# Substitutions in a nanobody against a four helix bundle protein

The target was a four helix bundle protein from the PVC group of bacteria, possibly one domain of a longer chain.

Target sequence: MNTFEDLECYMLARKLRKEVSLFCKTLPREEEYRLKDQIIRSSRSITANIAEGYGRHHHQENIQFCRTARGSLTETLEHLNVALDEEYLTAEVYGTLRVLLEDAWKVLNGYISYLKRCAANGVPDN

Starting nanobody (VHH), 124 residues: EVQLLESGGGEVQPGGSLRLSCAASGFSIRYDNLSWYRQAPGKQREWVSYILASGSTKYAESVKGRFTISRDNAKNTLYLQMSSLRAEDTAVYYCAKGSSLSGVPPRAEDAAVWGQGTLVTVKP

Co-folded model of the target and the binder:
């Protein structure tokens, strides 16, 4: 199976999305249309943008979607910081999620670098 | 499939040492919180120690200073080094995979996957 599902950055982002979704089930009702909505949107955007970029034929379009995914990743980190500050997360649980998020960040940056090399070295893909 | 397999149990004299291993397959332990539990005959399963993905560790009061939890992410294996063993440490020891959101200390009902257990017997 030769799809975006095999990309390491996608697999880590998908795992982060799942863990964040589980966390969101613990949020109080008053956060349903506030923090919960924000985290769910940002975490889902990471994987969606990786997948959409993969589906494009043009390396530069793919890179742009991956940059958007990277922005959603850091947005998800900020929402987790809010959750920590509001005491919805313990420092221990936050640290565990942060390990996963940081690895997803590193791998996504590596994938973007790979795509940039492909664009620089290949014939125009447009 | 996600699996955990404990090993390293056996019989020891009081004051002795053992190292338990828990080999994981079907997932990478790097992103998971992992725990050791034990169950003595006729008793409820009790938490012994955890190690978080972040590397943070914690121990039940009854084992502090005597047990050390560690992980080897490259070998996908969790360890429990037990020393200064006592008769009350006799139990079946289990490793468990929790979610990132497990309580601290994690409740037994929050574990997603359990191993089969390894018996540790400390002779009188």
């Amino acid at each position: 199976m030769n799809t975006f599902e095999d990309l390491e950055c996608y697999m880590l982002a998908r795992k982060l999305r799942k863990e964040v979704s589980l966390f969101c089930k613990t949020l109080p009702r008053e956060e349903e249309y506030r923090l919960k909505d924000q985290i769910i949107r940002s975490s889902r955007s990471i994987t969606a943008n990786i997948a959409e970029g993969y589906g494009r034929h043009h390396h530069q379009e793919n890179i742009q979607f991956c940059r958007t995914a990277r922005g959603s990743l850091t947005e998800t980190l900020e929402h987790l910081n809010v959750a920590l500050d509001e005491e919805y997360l313990t420092a221990e649980v936050y640290g565990t999620l942060r390990v996963l998020l940081e690895d997803a960040w590193k791998v996504l940056n590596g994938y973007i670098s790979y795509l940039k090399r492909c664009a620089a070295n290949g014939v125009p893909d447009n | 499939e996600v699996q955990l397999l404990e090993s390293g149990g056996g019989e020891v004299q009081p004051g002795g040492s053992l190292r338990l291993s828990c080999a994981a397959s079907g997932f990478s332990i790097r992103y998971d919180n992992l725990s050791w539990y034990r169950q003595a005959p006729g008793k409820q399963r009790e938490w012994v120690s955890y190690i978080l993905a972040s590397g943070s560790t914690k121990y039940a009061e009854s084992v502090k200073g005597r047990f050390t939890i560690s992980r080897d992410n490259a070998k996908n294996t969790l360890y429990l080094q037990m020393s200064s063993l006592r008769a009350e440490d006799t139990a079946v020891y289990y490793c468990a995979k929790g979610s990132s959101l497990s309580g601290v200390p994690p409740r037994a009902e929050d574990a997603a996957v359990w191993g089969q257990g390894t018996l540790v017997t400390v002779k009188p």

Numbering runs sequentially along each chain, with no antibody scheme. The target's site was a helical surface where nonpolar L12, L22, F23, V99 and L100 lay among G95, T96 and the charged K15, E19, E92 and D103. All structures and binding outcomes here were computed, and none was measured.

## 1. S54->Y/S102->V

The binder's S54, in CDR2, rested against target G95, while S102, in CDR3, only grazed target V93. Against the starting design, the pair was predicted to bind more strongly, and it became the running best.

Y54 covered target G95, T96 and V99, and V102 met target L22, F23 and V93. Neighbouring contacts shifted too: binder L101 gained a backbone hydrogen bond to target E19, and binder N33 lost its bond to target T96. Valine plausibly suited its nonpolar patch better than serine, though neither substitution was tested alone.

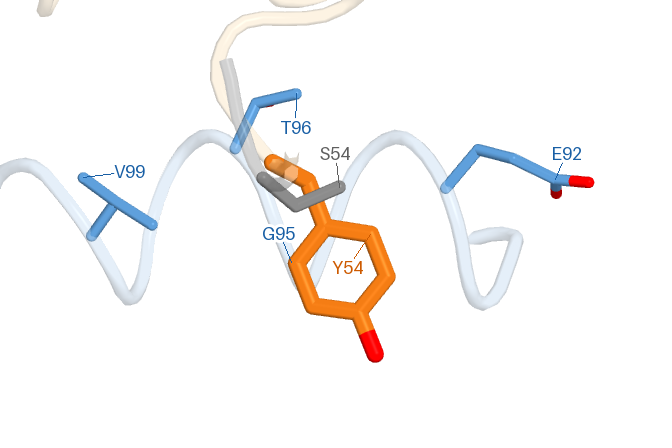
S54->Y near target E92, G95, T96 and V99, with the old side chain gray, the new one orange and target residues blue. The close-ups each come from a single predicted structure, whose polar contacts are dashed; the description keeps to bonds found in a majority of the models.

## 2. A53->L

A53, in CDR2, sat against target T96. The predicted binding verdict on A53->L was much worsened, so the alanine stayed.

The variant could not be placed reliably on the target. Leucine may have lacked room beside the binder's bulky Y54.

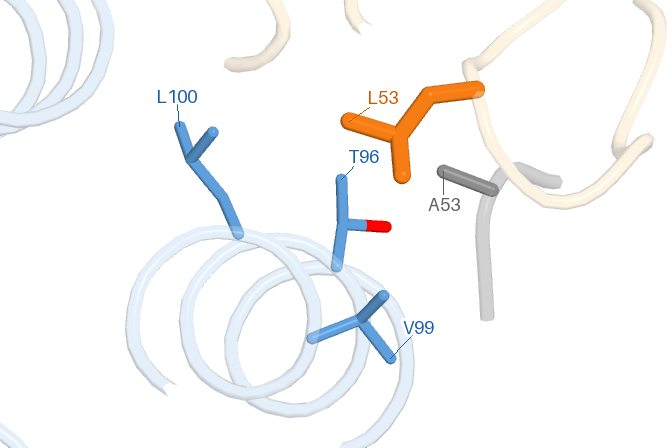
A53->L near target T96, V99 and L100.

## 3. L52->I/V104->L

L52, in CDR2, touched target E92, while V104, in CDR3, had no consistent partner. As far as predicted binding went, the pair was strongly detrimental and was dropped.

No dependable complex emerged. Isoleucine's branch near the backbone or the extra bulk at 104 might have disturbed a loop.

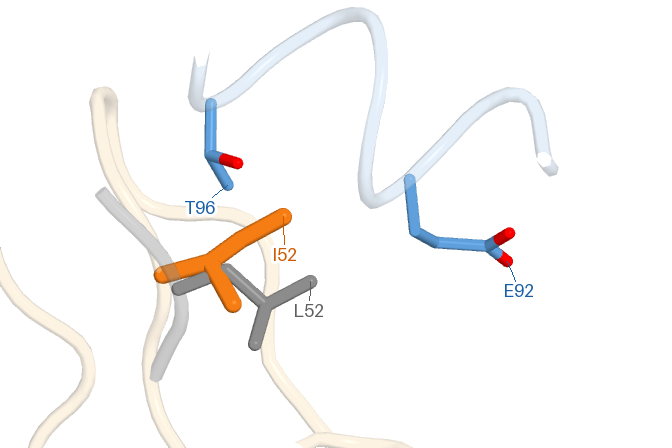
L52->I laid onto the earlier design's pose, near target E92 and T96.

## 4. L101->V/V102->S

In CDR3, L101 lay against target E19, T96 and L97, with a backbone hydrogen bond to E19, and V102 covered target L22, F23 and V93. Versus the running best, the variant was computed to bind far more weakly.

Its position on the target was uncertain. Shortening one side chain and making the next polar probably removed useful nonpolar contact.

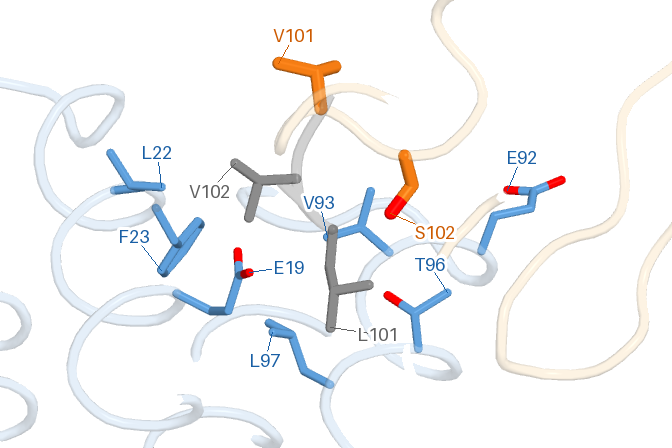
L101->V/V102->S laid onto the earlier pose, near target E19, L22, F23, V93, T96 and L97.

## 5. Y31->H/V102->M

Y31, in CDR1, nestled against target L12, K15, L100 and D103 and hydrogen-bonded to D103. Binder V102 held the patch around target F23. The modelled verdict was worsened binding, and neither substitution was kept.

There was no trustworthy structure to inspect. Histidine's smaller ring may have fallen short of tyrosine's partners, or flexible methionine may have fitted less snugly than valine.

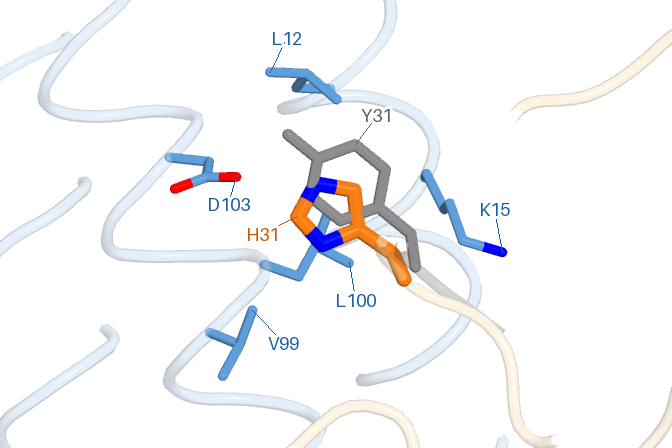
Y31->H laid onto the earlier pose, near target L12, K15, L100 and D103.

## 6. Y31->W/V102->Y

The same binder positions, facing target D103 and F23 respectively, received larger aromatic side chains. For binding, this was predicted to be very detrimental, and the running best stood.

The binding geometry was unresolved. Tryptophan lacks tyrosine's hydroxyl, and a ring at 102 may have been too large.

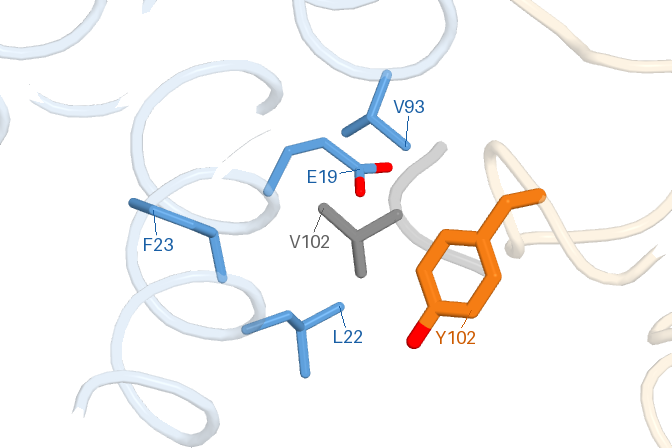
V102->Y laid onto the earlier pose, near target E19, L22, F23 and V93.

## 7. V102->W/V104->N

Binder V102 touched target L22, F23 and V93, while V104 made no lasting contact. Compared with the running best, expected binding was weaker.

The model settled on no clear arrangement. Excess bulk at 102 was again a possible cause, but the asparagine could have contributed.

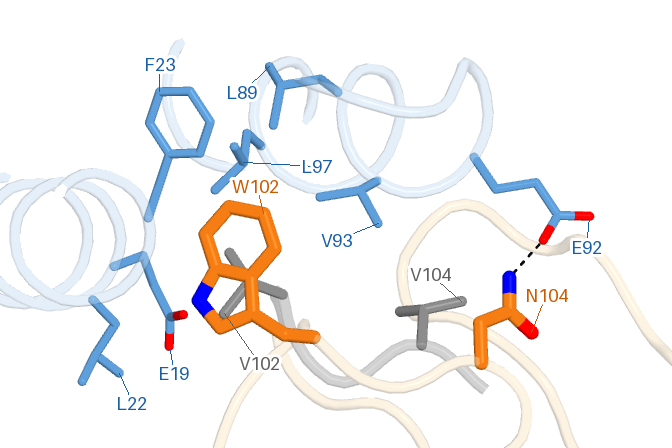
V102->W/V104->N near target E19, L22, F23, E92 and V93.

## 8. P106->D

P106, in CDR3, had no regular contact with the target. The computed verdict on P106->D was improved binding, and it joined Y54 and V102 in the running best.

D106 had no regular partner either, so contacts did not explain the gain. A change in loop flexibility or overall charge might have been responsible.

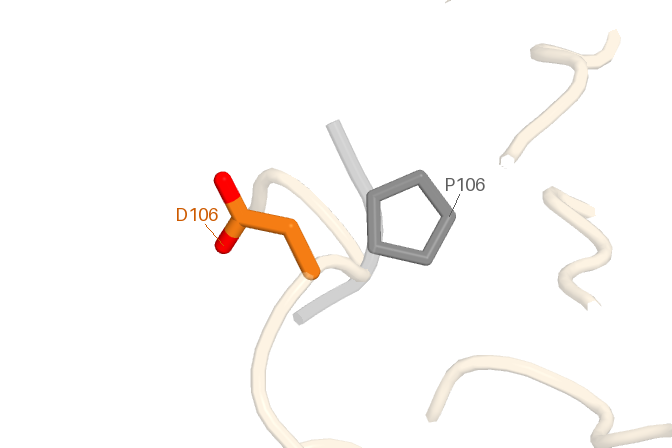
P106->D, with no target residue close enough to draw.

## 9. A53->L/S100->K

Binder A53 rested on target T96, and S100, in CDR3, brushed target E19 and L22. In terms of modelled binding, the pair was highly detrimental and was discarded.

No reliable placement was found. A53->L had already fared badly alone beside Y54, so the lysine's own effect could not be judged.

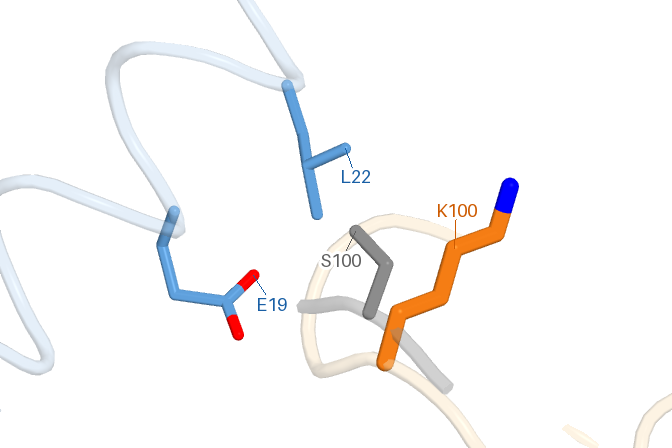
S100->K near target E19 and L22.

## 10. R30->N/S100->R

R30, in CDR1, formed a salt bridge with target D103, while binder S100 skimmed target E19 and L22. Set against the running best, predicted binding was far weaker.

The complex was too uncertain to read. Neutral asparagine could not preserve the salt bridge, and arginine at 100 may have been too long despite the attractive charge of target E19.

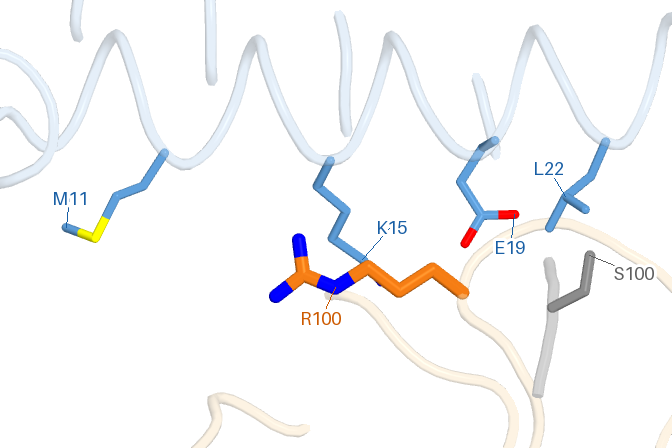
S100->R laid onto the earlier pose, near target M11, K15, E19 and L22.

## 11. D32->E/Y54->S

D32, in CDR1, made a salt bridge with target K15. Binder Y54, here returned to serine, had by now settled on target E92, G95 and T96. The predicted verdict was greatly improved binding, and both substitutions were carried forward.

E32 kept the salt bridge, and S54 only grazed target G95, T96 and V99. Binder Y50 gained a hydrogen bond to target E92, and V102 reached target E19. Glutamate's extra length may have eased the bridge's geometry, or losing the ring may have let CDR2 settle. The result also suggested that V102 had mattered more than Y54 in variant 1.

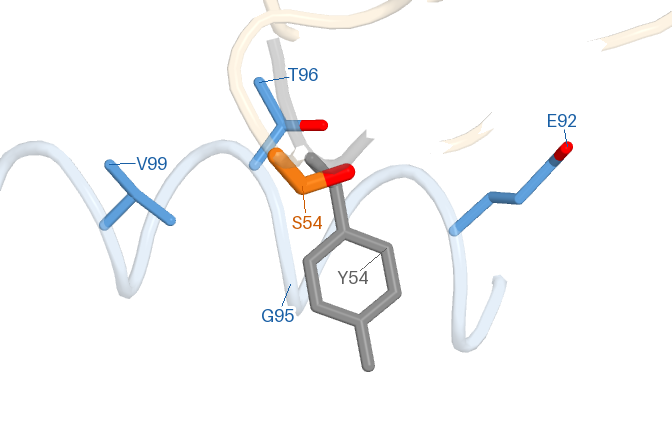
Y54->S near target E92, G95, T96 and V99.

## 12. N33->Q/S54->Q

N33, in CDR1, lightly touched target T96, as binder S54 did target G95, T96 and V99. As far as computed binding went, the two glutamines were detrimental and were not kept.

Q33 remained marginal. Q54 pressed on target G95 and T96 and hydrogen-bonded to the backbone of target E92, but binder Y50 lost its bond to E92 and V102 lost target E19. The new contacts apparently came at the expense of more useful ones.

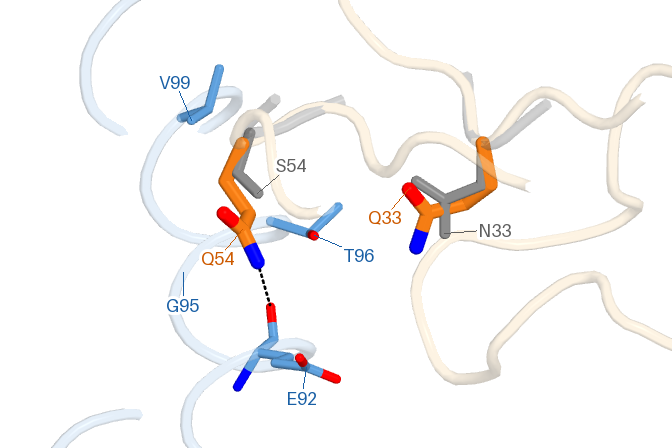
N33->Q/S54->Q near target E92, G95, T96 and V99.

## 13. A53->L/G98->A

Binder A53 now only brushed target T96 and V99, and G98, in CDR3, had no stable contact. Versus the running best, predicted binding was stronger, and this variant took its place.

L53 sat firmly on target T96 and V99, binder V104 met target E92, and A98 still lacked a partner. Leucine had fared badly beside Y54, so the smaller S54 may have made room for it. However, other positions had also changed, and A98 might have helped by stiffening CDR3.

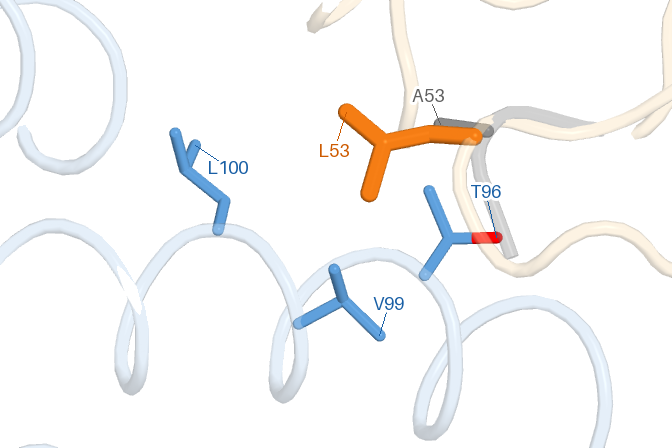
A53->L near target T96, V99 and L100.

## 14. S56->V

S56, in CDR2, just reached target E92. The modelled binding verdict on S56->V was steady, so the serine remained.

V56 was equally peripheral, and binder L101 lost contact with target L97. Position 56 probably lay too near the edge for added nonpolar surface to count.

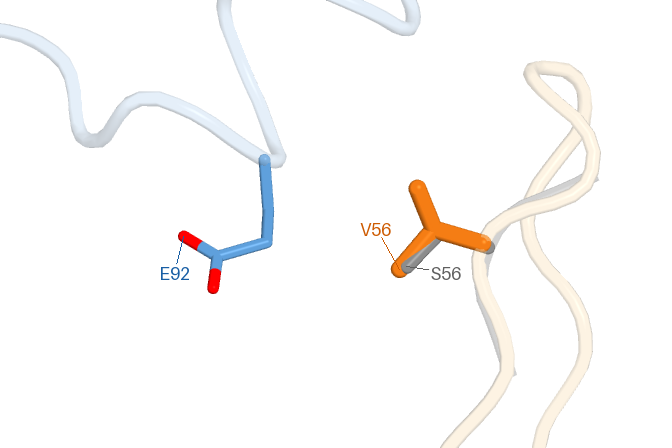
S56->V near target E92.

## 15. V102->I/A112->G

In CDR3, V102 lay against target E19, L22, F23 and L97, while A112 had no consistent contact. For predicted binding, the pair was about neutral and was not adopted.

I102 retained those partners except target L97, and G112 gained none. The patch seemed to tolerate a slightly larger branched side chain.

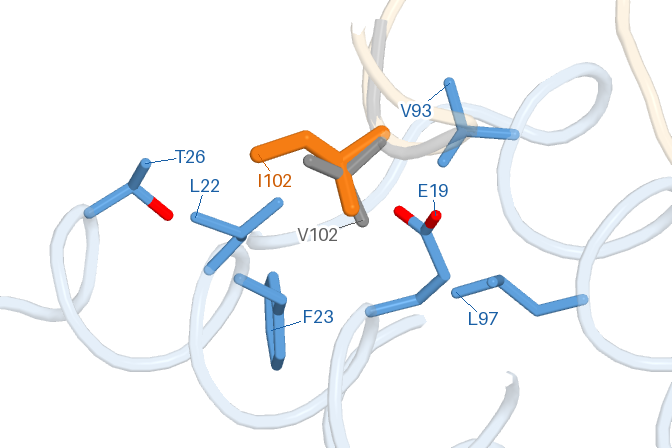
V102->I near target E19, L22, F23 and L97.

## 16. Y31->N/L53->M

Binder Y31 spanned target L12, K15, L100 and D103, and L53 covered target T96 and V99. Relative to the running best, computed binding was weaker.

N31 touched only target K15, without the hydrogen bond to D103. M53 shifted to target V99 and L100, and binder L101 lost target L97. Losing the ring was the likelier cause, though methionine's share was unknown.

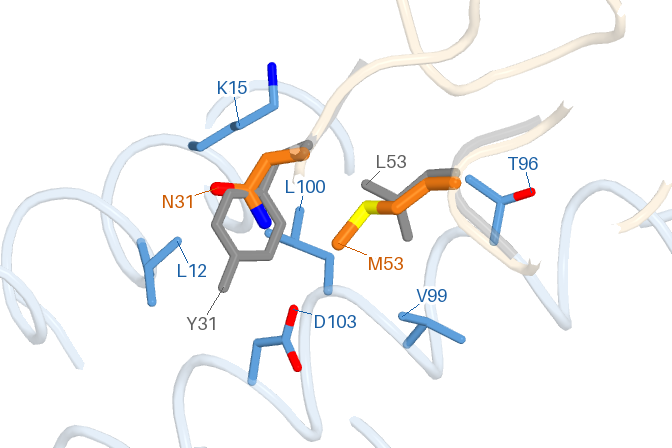
Y31->N/L53->M near target L12, K15, T96, V99, L100 and D103.

## 17. L101->R/G103->Y

In CDR3, L101 contacted target K15, E19, T96 and L97, with its backbone hydrogen bond to E19, while G103 grazed target V93. The predicted verdict was sharply worsened binding, leaving the running best unchanged.

No credible complex was obtained. Arginine may have put charge into a partly nonpolar space, or tyrosine may have overfilled a turn that needed glycine.

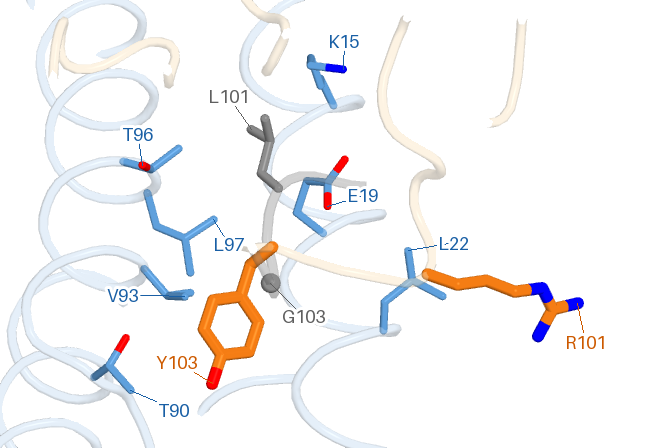
L101->R/G103->Y laid onto the earlier pose, near target K15, E19, V93, T96 and L97.

## The final design and what the target wants

Variant 13 was the overall best, with a confidently modelled interface and far better predicted binding than the start. It carried D32->E/A53->L/G98->A/S102->V/P106->D.

Final sequence: EVQLLESGGGEVQPGGSLRLSCAASGFSIRYENLSWYRQAPGKQREWVSYILLSGSTKYAESVKGRFTISRDNAKNTLYLQMSSLRAEDTAVYYCAKASSLVGVPDRAEDAAVWGQGTLVTVKP

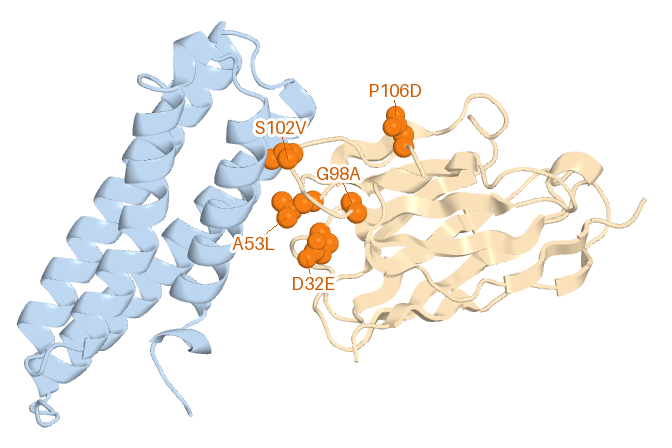
The final complex, with the target pale blue, the binder pale orange and side chains that differ from the start as orange spheres.

In CDR1, the predictions favored a tyrosine flanked by charges complementary to the target. Y31 covered target L12, K15 and L100 and hydrogen-bonded to D103, while R30 and E32 formed salt bridges with target D103 and K15, respectively.

In CDR3, they favored branched nonpolar side chains: leucine at 101, against target T96 and L97 with a backbone hydrogen bond to E19, and valine or isoleucine at 102, against target L22 and F23. Aspartate at 106 helped without a steady contact. In CDR2, they favored leucine at 53 on target T96 and V99 beside a small serine at 54, with Y50 hydrogen-bonded to target E92.

The predictions argued against pairing L53 with Y54. They also disfavored variants that replaced binder R30, Y31 or L101, put long positive side chains at 100, or put aromatics, methionine or serine at 102. Those warnings came from paired substitutions, so each is less certain for any single position.